Target, a putative hemerythrin-like metal-binding domain-containing protein from Alphaproteobacteria: MTRLKWKDEYSVGDGEIDRQHQNLFSLIDRLEDHDLDASALAITFDKLDLYVGEHFADEEEKLIACNYDDLDAHIRQHNEFRDWLNTAKESFKSANEANMSIGSNVHDFLRDWLLSHILTADQAYKDWINK

Starting binder, 75 residues: MSSKQLEKLLKFLSNFLKRMSRMFNRFLEYVEESDDDDDDDDDELKEYFRRRFLRQIRMMEQLLMKLEEELLEQQ

Backbone model:
């Protein structure tokens, strides 16, 4: 369980989207910060959910503008992740009330899913948004 | 932890696992659809994430089974 070290190969060719991806990983990494109590963890989840929503909207707007031909499939992946994230928030809240830790498992899945999405689905649009 | 708290947690974690599995299945479909060329580096990356997702799902399944057993013991 280590913090993500950003690599140039994670870039999708757009500086603002790349910055948003890096910010998302920072927020995900805070879910395992040893200094966070239950209140700070809930705030971190709220910040992550809000940022994910704004990030997906910005990304989708760019894909619409360049008429990306696989937009519908990309939006479905965004919606699935968003739904999963909301379920993760409720699971964390319930586990915290039960004094049980699930943080490592949730953190690892969030980080791995987002990185896999960037390295697969987001790479697919790279040539479209740089035309 | 009360039986009601445990039941509530199991419900959320069960839903959490269900969604993890759904996202994993979508990942597997994506990997199979895009695997038409001979790019070995891409295959290594896809297999890396496949193993990690499967491991995470199995760990959550084991946690759920342990919590279900605890609930039955409290009843």
């Amino acid at each position: 369980m280590t913090r993500l070290k950003w690599k140039d190969e994670y870039s999708v060719g757009d500086g603002e989207i790349d910055r948003q991806h890096q910010n998302l990983f920072s927020l995900i990494d805070r879910l395992e910060d040893h200094d966070l109590d239950a209140s700070a963890l809930a705030i971190t989840f709220d910040k992550l959910d809000l940022y994910v929503g704004e990030h997906f909207a910005d990304e989708e707007e760019k894909l619409i503008a360049c008429n990306y031909d696989d937009l519908d499939a990309h939006i479905r992946q965004h919606n699935e992740f968003r739904d999963w994230l909301n379920t993760a928030k409720e699971s964390f809240k319930s586990a915290n009330e039960a004094n049980m830790s699930i943080g490592s498992n949730v953190h690892d899945f969030l980080r791995d899913w987002l990185l896999s999405h960037i390295l697969t689905a987001d790479q697919a649009y790279k040539d479209w948004i740089n035309k | 932890m009360s039986s009601k708290q445990l039941e509530k947690l199991l419900k959320f974690l069960s839903n959490f696992l269900k969604r993890m599995s759904r996202m994993f299945n979508r990942f597997l479909e994506y990997v199979e659809e895009s695997d038409d060329d001979d790019d070995d580096d891409d295959d290594e990356l896809k297999e890396y994430f496949r193993r990690r997702f499967l491991r995470q799902i199995r760990m959550m399944e084991q946690l759920l089974m342990k919590l279900e057993e605890e609930l039955l013991e409290q009843q």

The site was a mostly helical surface where the target's Trp84, Phe109 and Trp113 lay between its acidic Glu80 and Asp112. The minibinder covered it with two helices. No binder was made or tested; all structures and binding effects were computed. Each mutant was built on the best design so far, called the reference.

## Mutant 1

The Phe12→Ile, Arg19→Gln mutant was predicted to bind more tightly than the starting binder and became the reference. In helix 1, Ile12 retained only target Ser91 among its partners, while Gln19 left target Asp83 but kept the hydrogen bond to target Thr87. These reduced contacts did not explain the gain.

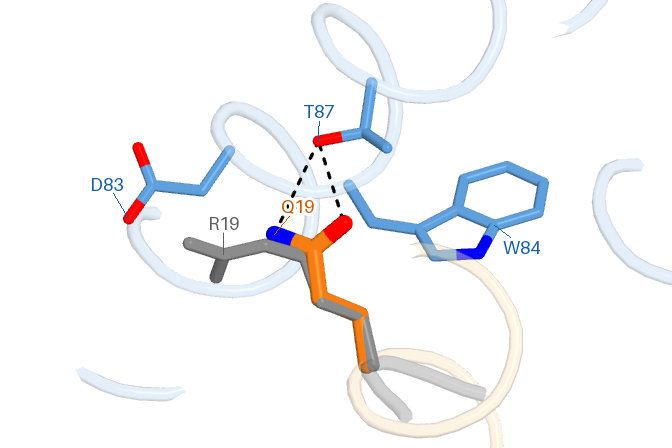
Arg19→Gln beside target Asp83, Trp84 and Thr87, with the old side chain gray, the new one orange and target residues blue. The close-ups each come from a single predicted structure, whose polar contacts are dashed; the description keeps to bonds found in a majority of the models.

## Mutant 2

For Lys8→Tyr, Arg26→Lys, Phe49→Tyr and Leu67→Phe, predicted binding fell sharply. Arg26 had formed a salt bridge with target Glu80, while Phe49 and Leu67 had packed against the target from helix 2. The mutant could not be placed reliably, leaving the cause unknown.

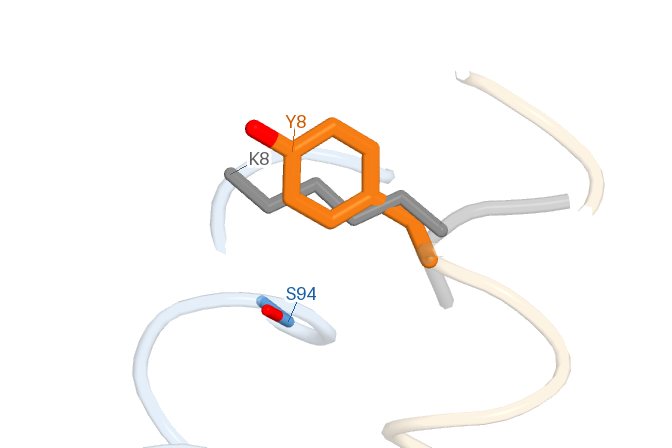
Lys8→Tyr near target Ser94, with the mutant overlaid on the reference's pose.

## Mutant 3

Met20→Tyr with Leu67→Val was a large step backward in predicted binding. Tyr20 still met target Trp84 and Phe109, and Val67 target Met100, but binder Phe16 lost target Ser91 and Val106. A rigid ring replacing flexible methionine may have disturbed the neighboring packing.

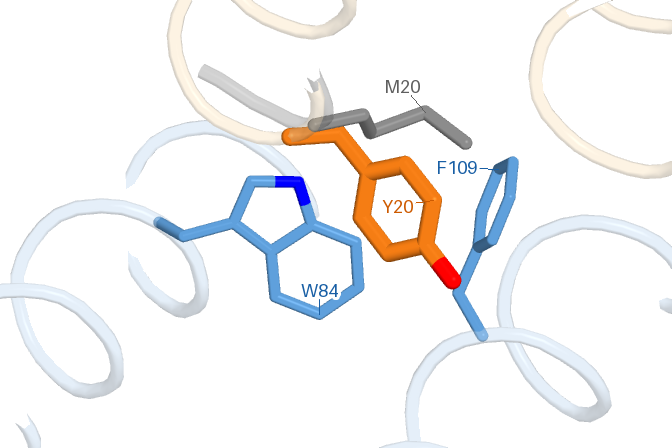
Met20→Tyr against target Trp84 and Phe109.

## Mutant 4

Asp41→Arg, Gln56→His and Met59→Glu left modelled binding about where it was and were not kept. Like glutamine, His56 lay against target Asp108 and Phe109 and hydrogen-bonded to target Asp112. The other two helix 2 positions had little or no target contact.

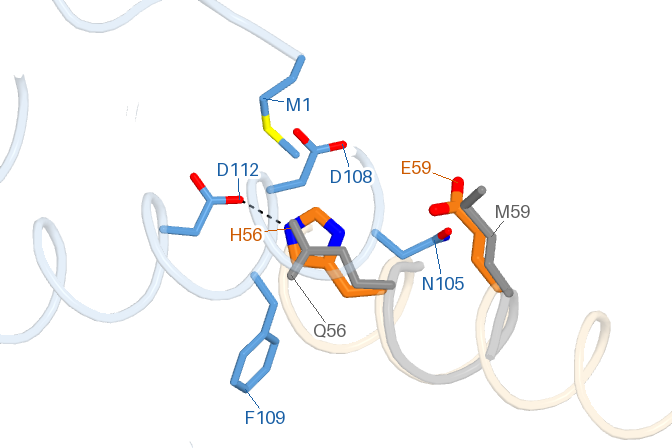
Gln56→His and Met59→Glu near target Asn105, Asp108, Phe109 and Asp112.

## Mutant 5

The Met20→Ile, Phe49→Ser, Phe53→Tyr mutant was expected to bind far less tightly. No dependable pose emerged. The original residues had together covered target Trp84, Phe109, Trp113 and Leu115, so lost hydrophobic packing was a plausible cause.

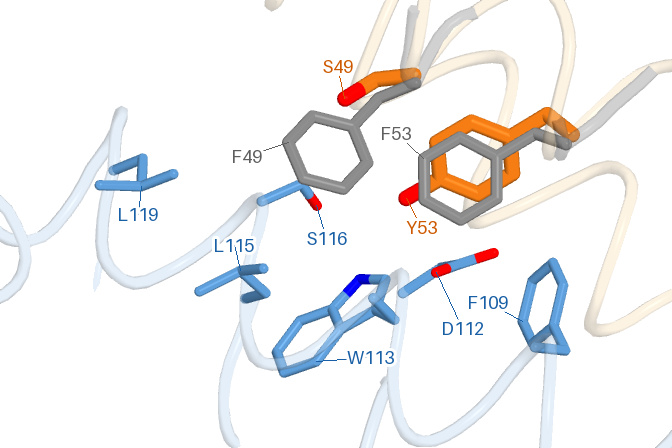
Phe53→Tyr and Phe49→Ser near target Phe109, Trp113 and Leu115, overlaid on the reference's pose.

## Mutant 6

With Leu13→Phe, Arg26→Ser, Phe49→Tyr and Leu63→Ile, predicted binding rose, giving a new reference. Phe13 packed against target Ser91, Ala95 and Ile102, filling space that leucine had only grazed. Ser26 replaced the salt bridge to target Glu80 with a hydrogen bond and removed a positive charge near target Arg76. Tyr49 kept most of phenylalanine's contacts, while Ile63 drew back from target Met100. No edit could be credited alone.

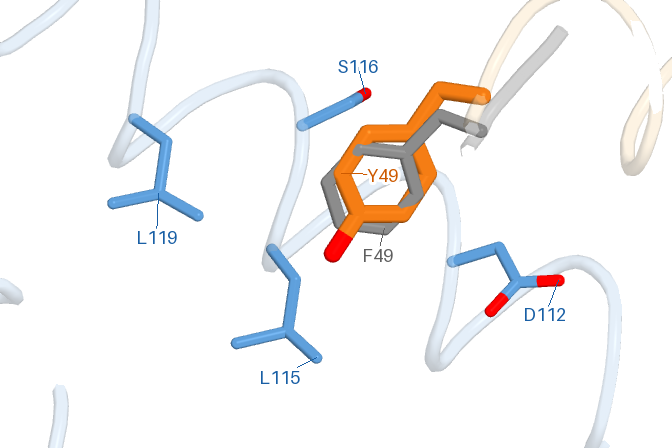
Phe49→Tyr beside target Asp112, Leu115, Ser116 and Leu119.

## Mutant 7

Glu33→Lys, Asp41→Arg and Met59→Glu improved modelled binding and were carried forward. Lys33, late in helix 1, formed a salt bridge with target loop residue Asp70, where glutamate had made no lasting contact. This charge pairing was the likeliest contributor, since the other edits added no direct contacts and had appeared in the neutral mutant 4.

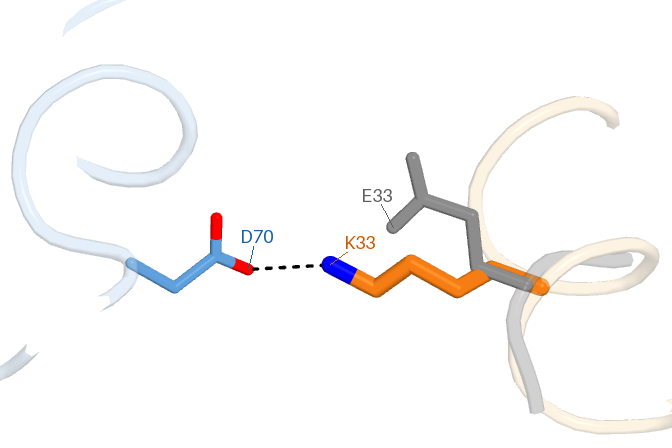
Glu33→Lys beside target Asp70.

## Mutant 8

Leu9→Asp, Asn15→Phe, Arg22→Met and Phe53→Trp shifted predicted binding strongly downward. Asp9 gave up leucine's packing against target Ser94 and Ala98, Met22 lost the salt bridge to target Asp83, and Trp53 lost target Ser116. Together these losses probably outweighed Phe15's new packing against target Thr87.

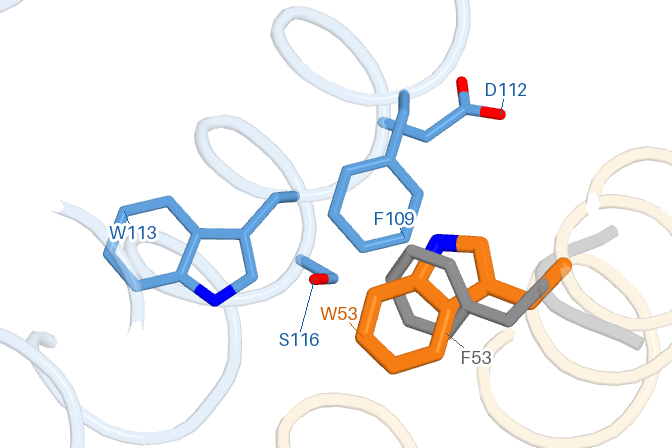
Phe53→Trp among target Phe109, Asp112, Trp113 and Ser116.

## Mutant 9

The Leu9→Ala, Asp35→Met, Glu70→Lys mutant was predicted to bind less tightly. Alanine seemed too short to fill leucine's place against target Ser94 and Ala98. Met35 found no stable partner, and binder Lys70 only brushed the target.

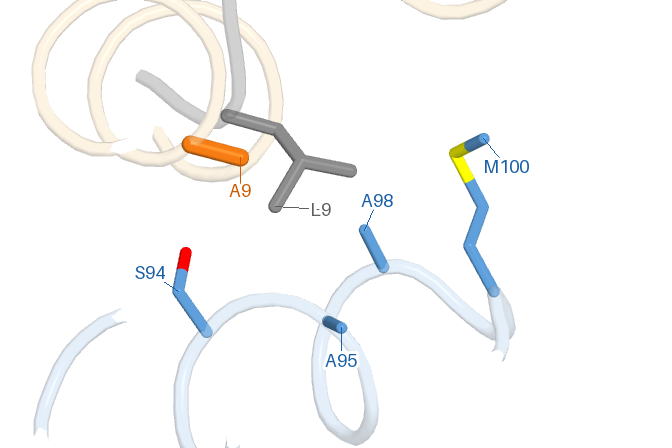
Leu9→Ala near target Ser94, Ala95, Ala98 and Met100.

## Mutant 10

For Met20→Ile, Met23→Arg and Gln56→His, computed binding dropped steeply. Ile20 lost target Trp84. Arg23 hydrogen-bonded to target Gln77 and Ser116 but abandoned methionine's packing against target Glu80, Phe81 and Trp84. A charge probably suited this aromatic patch poorly, whereas His56 kept glutamine's contacts.

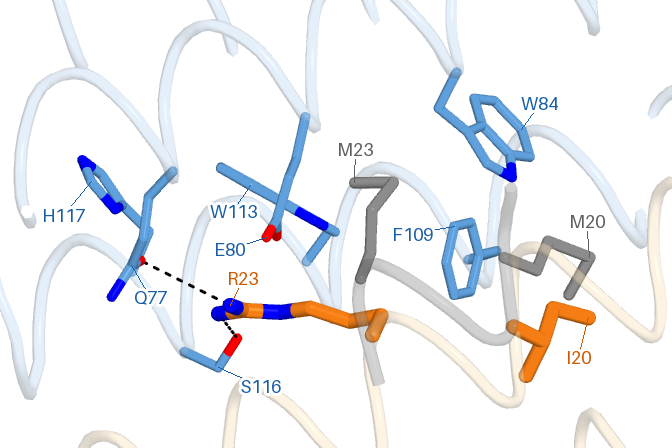
Met23→Arg and Met20→Ile near target Gln77, Trp84, Phe109 and Trp113.

## Mutant 11

Gln19→Asp with Tyr49→Asp was a major setback for predicted binding. Asp19 kept the hydrogen bond to target Thr87 but lost target Asp83. Asp49 traded ring packing against target Asp112, Leu115 and Ser116 for a hydrogen bond to that serine. Both edits put negative charge near target aspartates, which probably added repulsion.

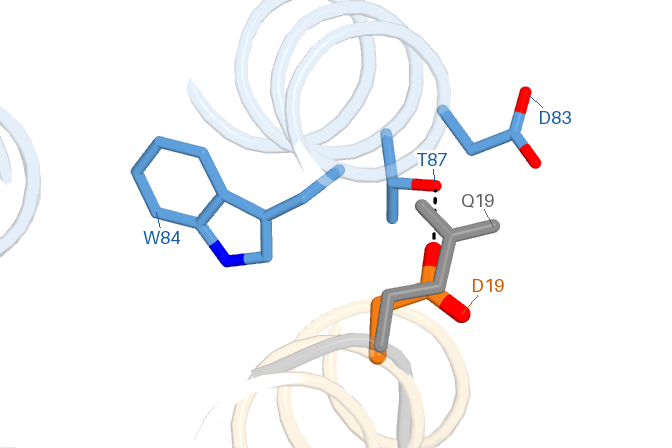
Gln19→Asp beside target Asp83, Trp84 and Thr87.

## Mutant 12

Gln19→Gly, Arg22→Tyr and Tyr49→Gln moved modelled binding far below the reference. Gly19 lost glutamine's hydrogen bonds and may have loosened helix 1, while Tyr22 lost the salt bridge to target Asp83. Gln49 hydrogen-bonded to target Ser116 and the Asp112 backbone, again exchanging ring packing for polar contacts.

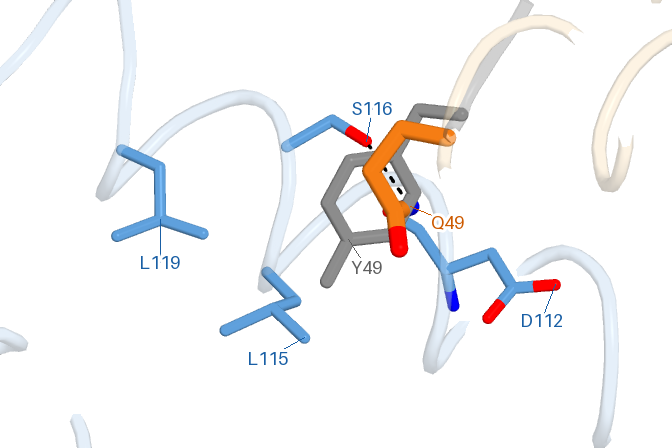
Tyr49→Gln beside target Asp112, Leu115, Ser116 and Leu119.

## Mutant 13

The Leu9→Thr, Met20→Val, Leu45→Ile, Ile63→Phe mutant was expected to bind less tightly. Val20 and Ile45 kept their partners, and Phe63 gained packing against target Met100 and Ile102. However, Thr9 only skimmed target Ser94 and Ala98, and binder Phe13 and Phe16 lost contacts, suggesting that helix 1 sat less snugly.

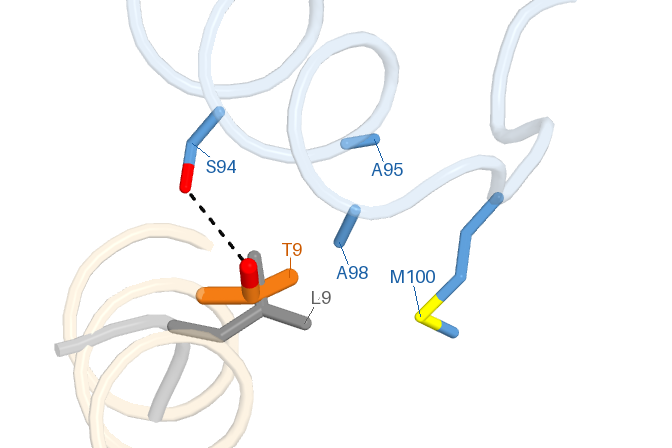
Leu9→Thr near target Ser94, Ala95, Ala98 and Met100.

## Mutant 14

With Tyr30→Thr, Ser34→His and Asp35→Met, predicted binding went up, and this mutant became the reference. Thr30 stayed against target Thr120 and Ala121, switching its hydrogen bond from the Thr120 backbone to target Gln77. Positions 34 and 35 had been idle; now His34 hydrogen-bonded to target Asp70 and met target Ala124, while Met35 reached target Thr120. Met35 had found no partner in mutant 9, so the edits may have cooperated.

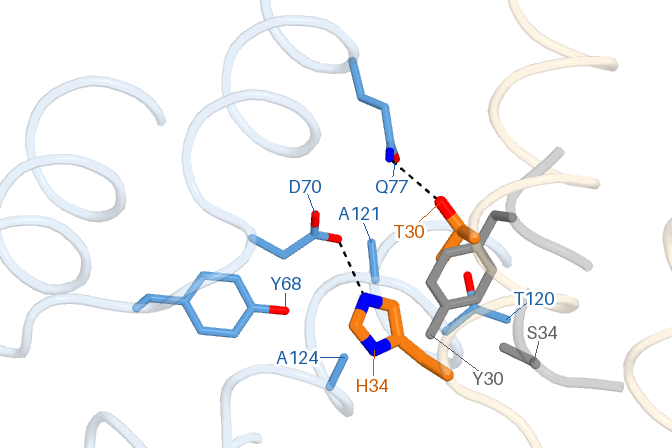
Tyr30→Thr and Ser34→His near target Asp70, Gln77, Thr120, Ala121 and Ala124.

## Mutant 15

Met1→Pro with Phe53→Tyr was neither a gain nor a loss in predicted binding and was not kept. Pro1 retained target Ala98 but lost Met100. Tyr53 stayed against target Phe109, and a hydrogen bond to target Ser116 perhaps offset its reduced packing elsewhere.

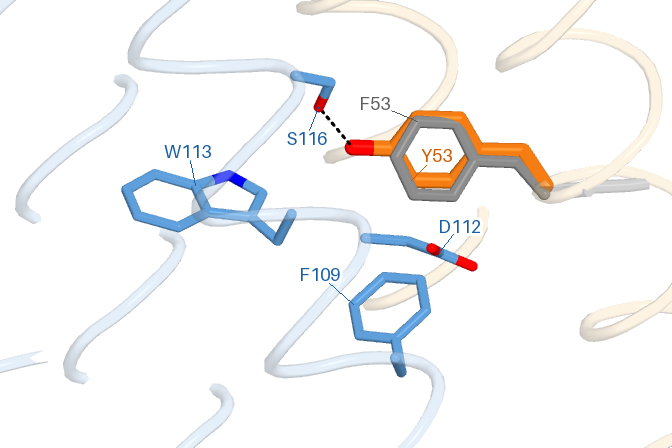
Phe53→Tyr among target Phe109, Asp112, Trp113 and Ser116.

## Mutant 16

Lys8→Arg, Phe16→Leu and Phe24→Arg left computed binding essentially unchanged, so the reference stayed. Arg8 moved the salt bridge from target Glu97 to Glu90. Leu16 lost target Val106 but kept target Trp84, Thr87 and Ala88, apparently enough hydrophobic cover. Position 24 remained outside the interface.

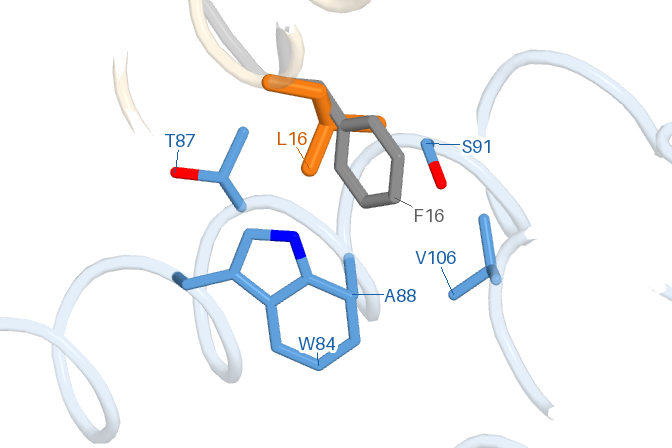
Phe16→Leu near target Trp84, Thr87, Ala88 and Val106.

## Mutant 17

The Phe13→Ile, Phe27→Leu, Lys33→Asn mutant was predicted to bind less tightly. Leu27 added contacts with target Trp113 and His117, but Ile13 scarcely reached target Ser91 and Ile102, and Asn33 lost the salt bridge to target Asp70. Those losses probably dominated.

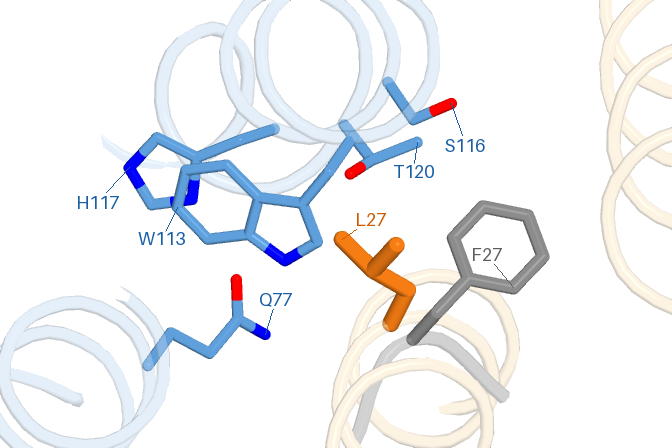
Phe27→Leu near target Trp113, Ser116 and His117.

## The final design

Mutant 14 was best overall and also carried the edits of mutants 1, 6 and 7. It had a confidently modelled interface and was predicted to bind far better than the starting binder.

Final sequence: MSSKQLEKLLKIFSNFLKQMSRMFNSFLETVEKHMDDDDDRDDELKEYYRRRFLRQIREMEQILMKLEEELLEQQ

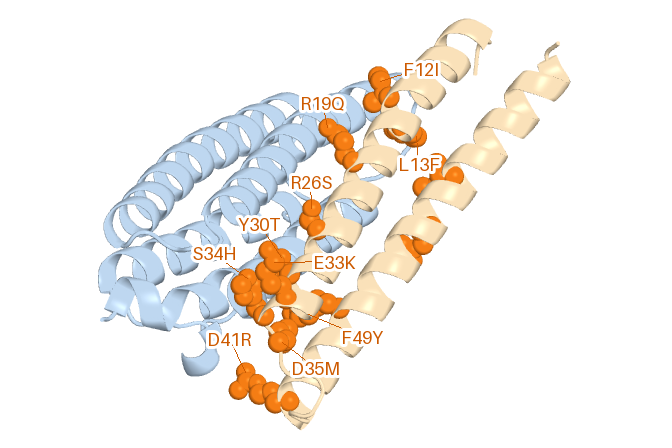
The whole final complex, with the target pale blue, the binder pale orange and side chains that differ from the start as orange spheres.

Since edits came in groups, preferences at single positions were inferences. The predictions favored a hydrophobic center: binder Met20 and Met23 against the target's aromatic patch, Phe or Leu at 16, and Phe or Tyr at 49 and 53. Toward the target's Ser91–Ile102 stretch, they favored Leu9 and Phe13, with Leu67 against target Met100.

Around that center, they favored polar and positive side chains: Gln19 at target Thr87, Arg22 near target Glu80 and Asp83, Ser26 at target Glu80, Thr30 at target Gln77, Lys33 and His34 at target Asp70, and Gln or His at 56 by target Asp112.

Changes to avoid, on these predictions, were shorter side chains at binder position 9, replacements for Met20, Arg22 or Leu67, a charge at 23, aspartate or glycine at 19, and nonaromatic polar residues at 49.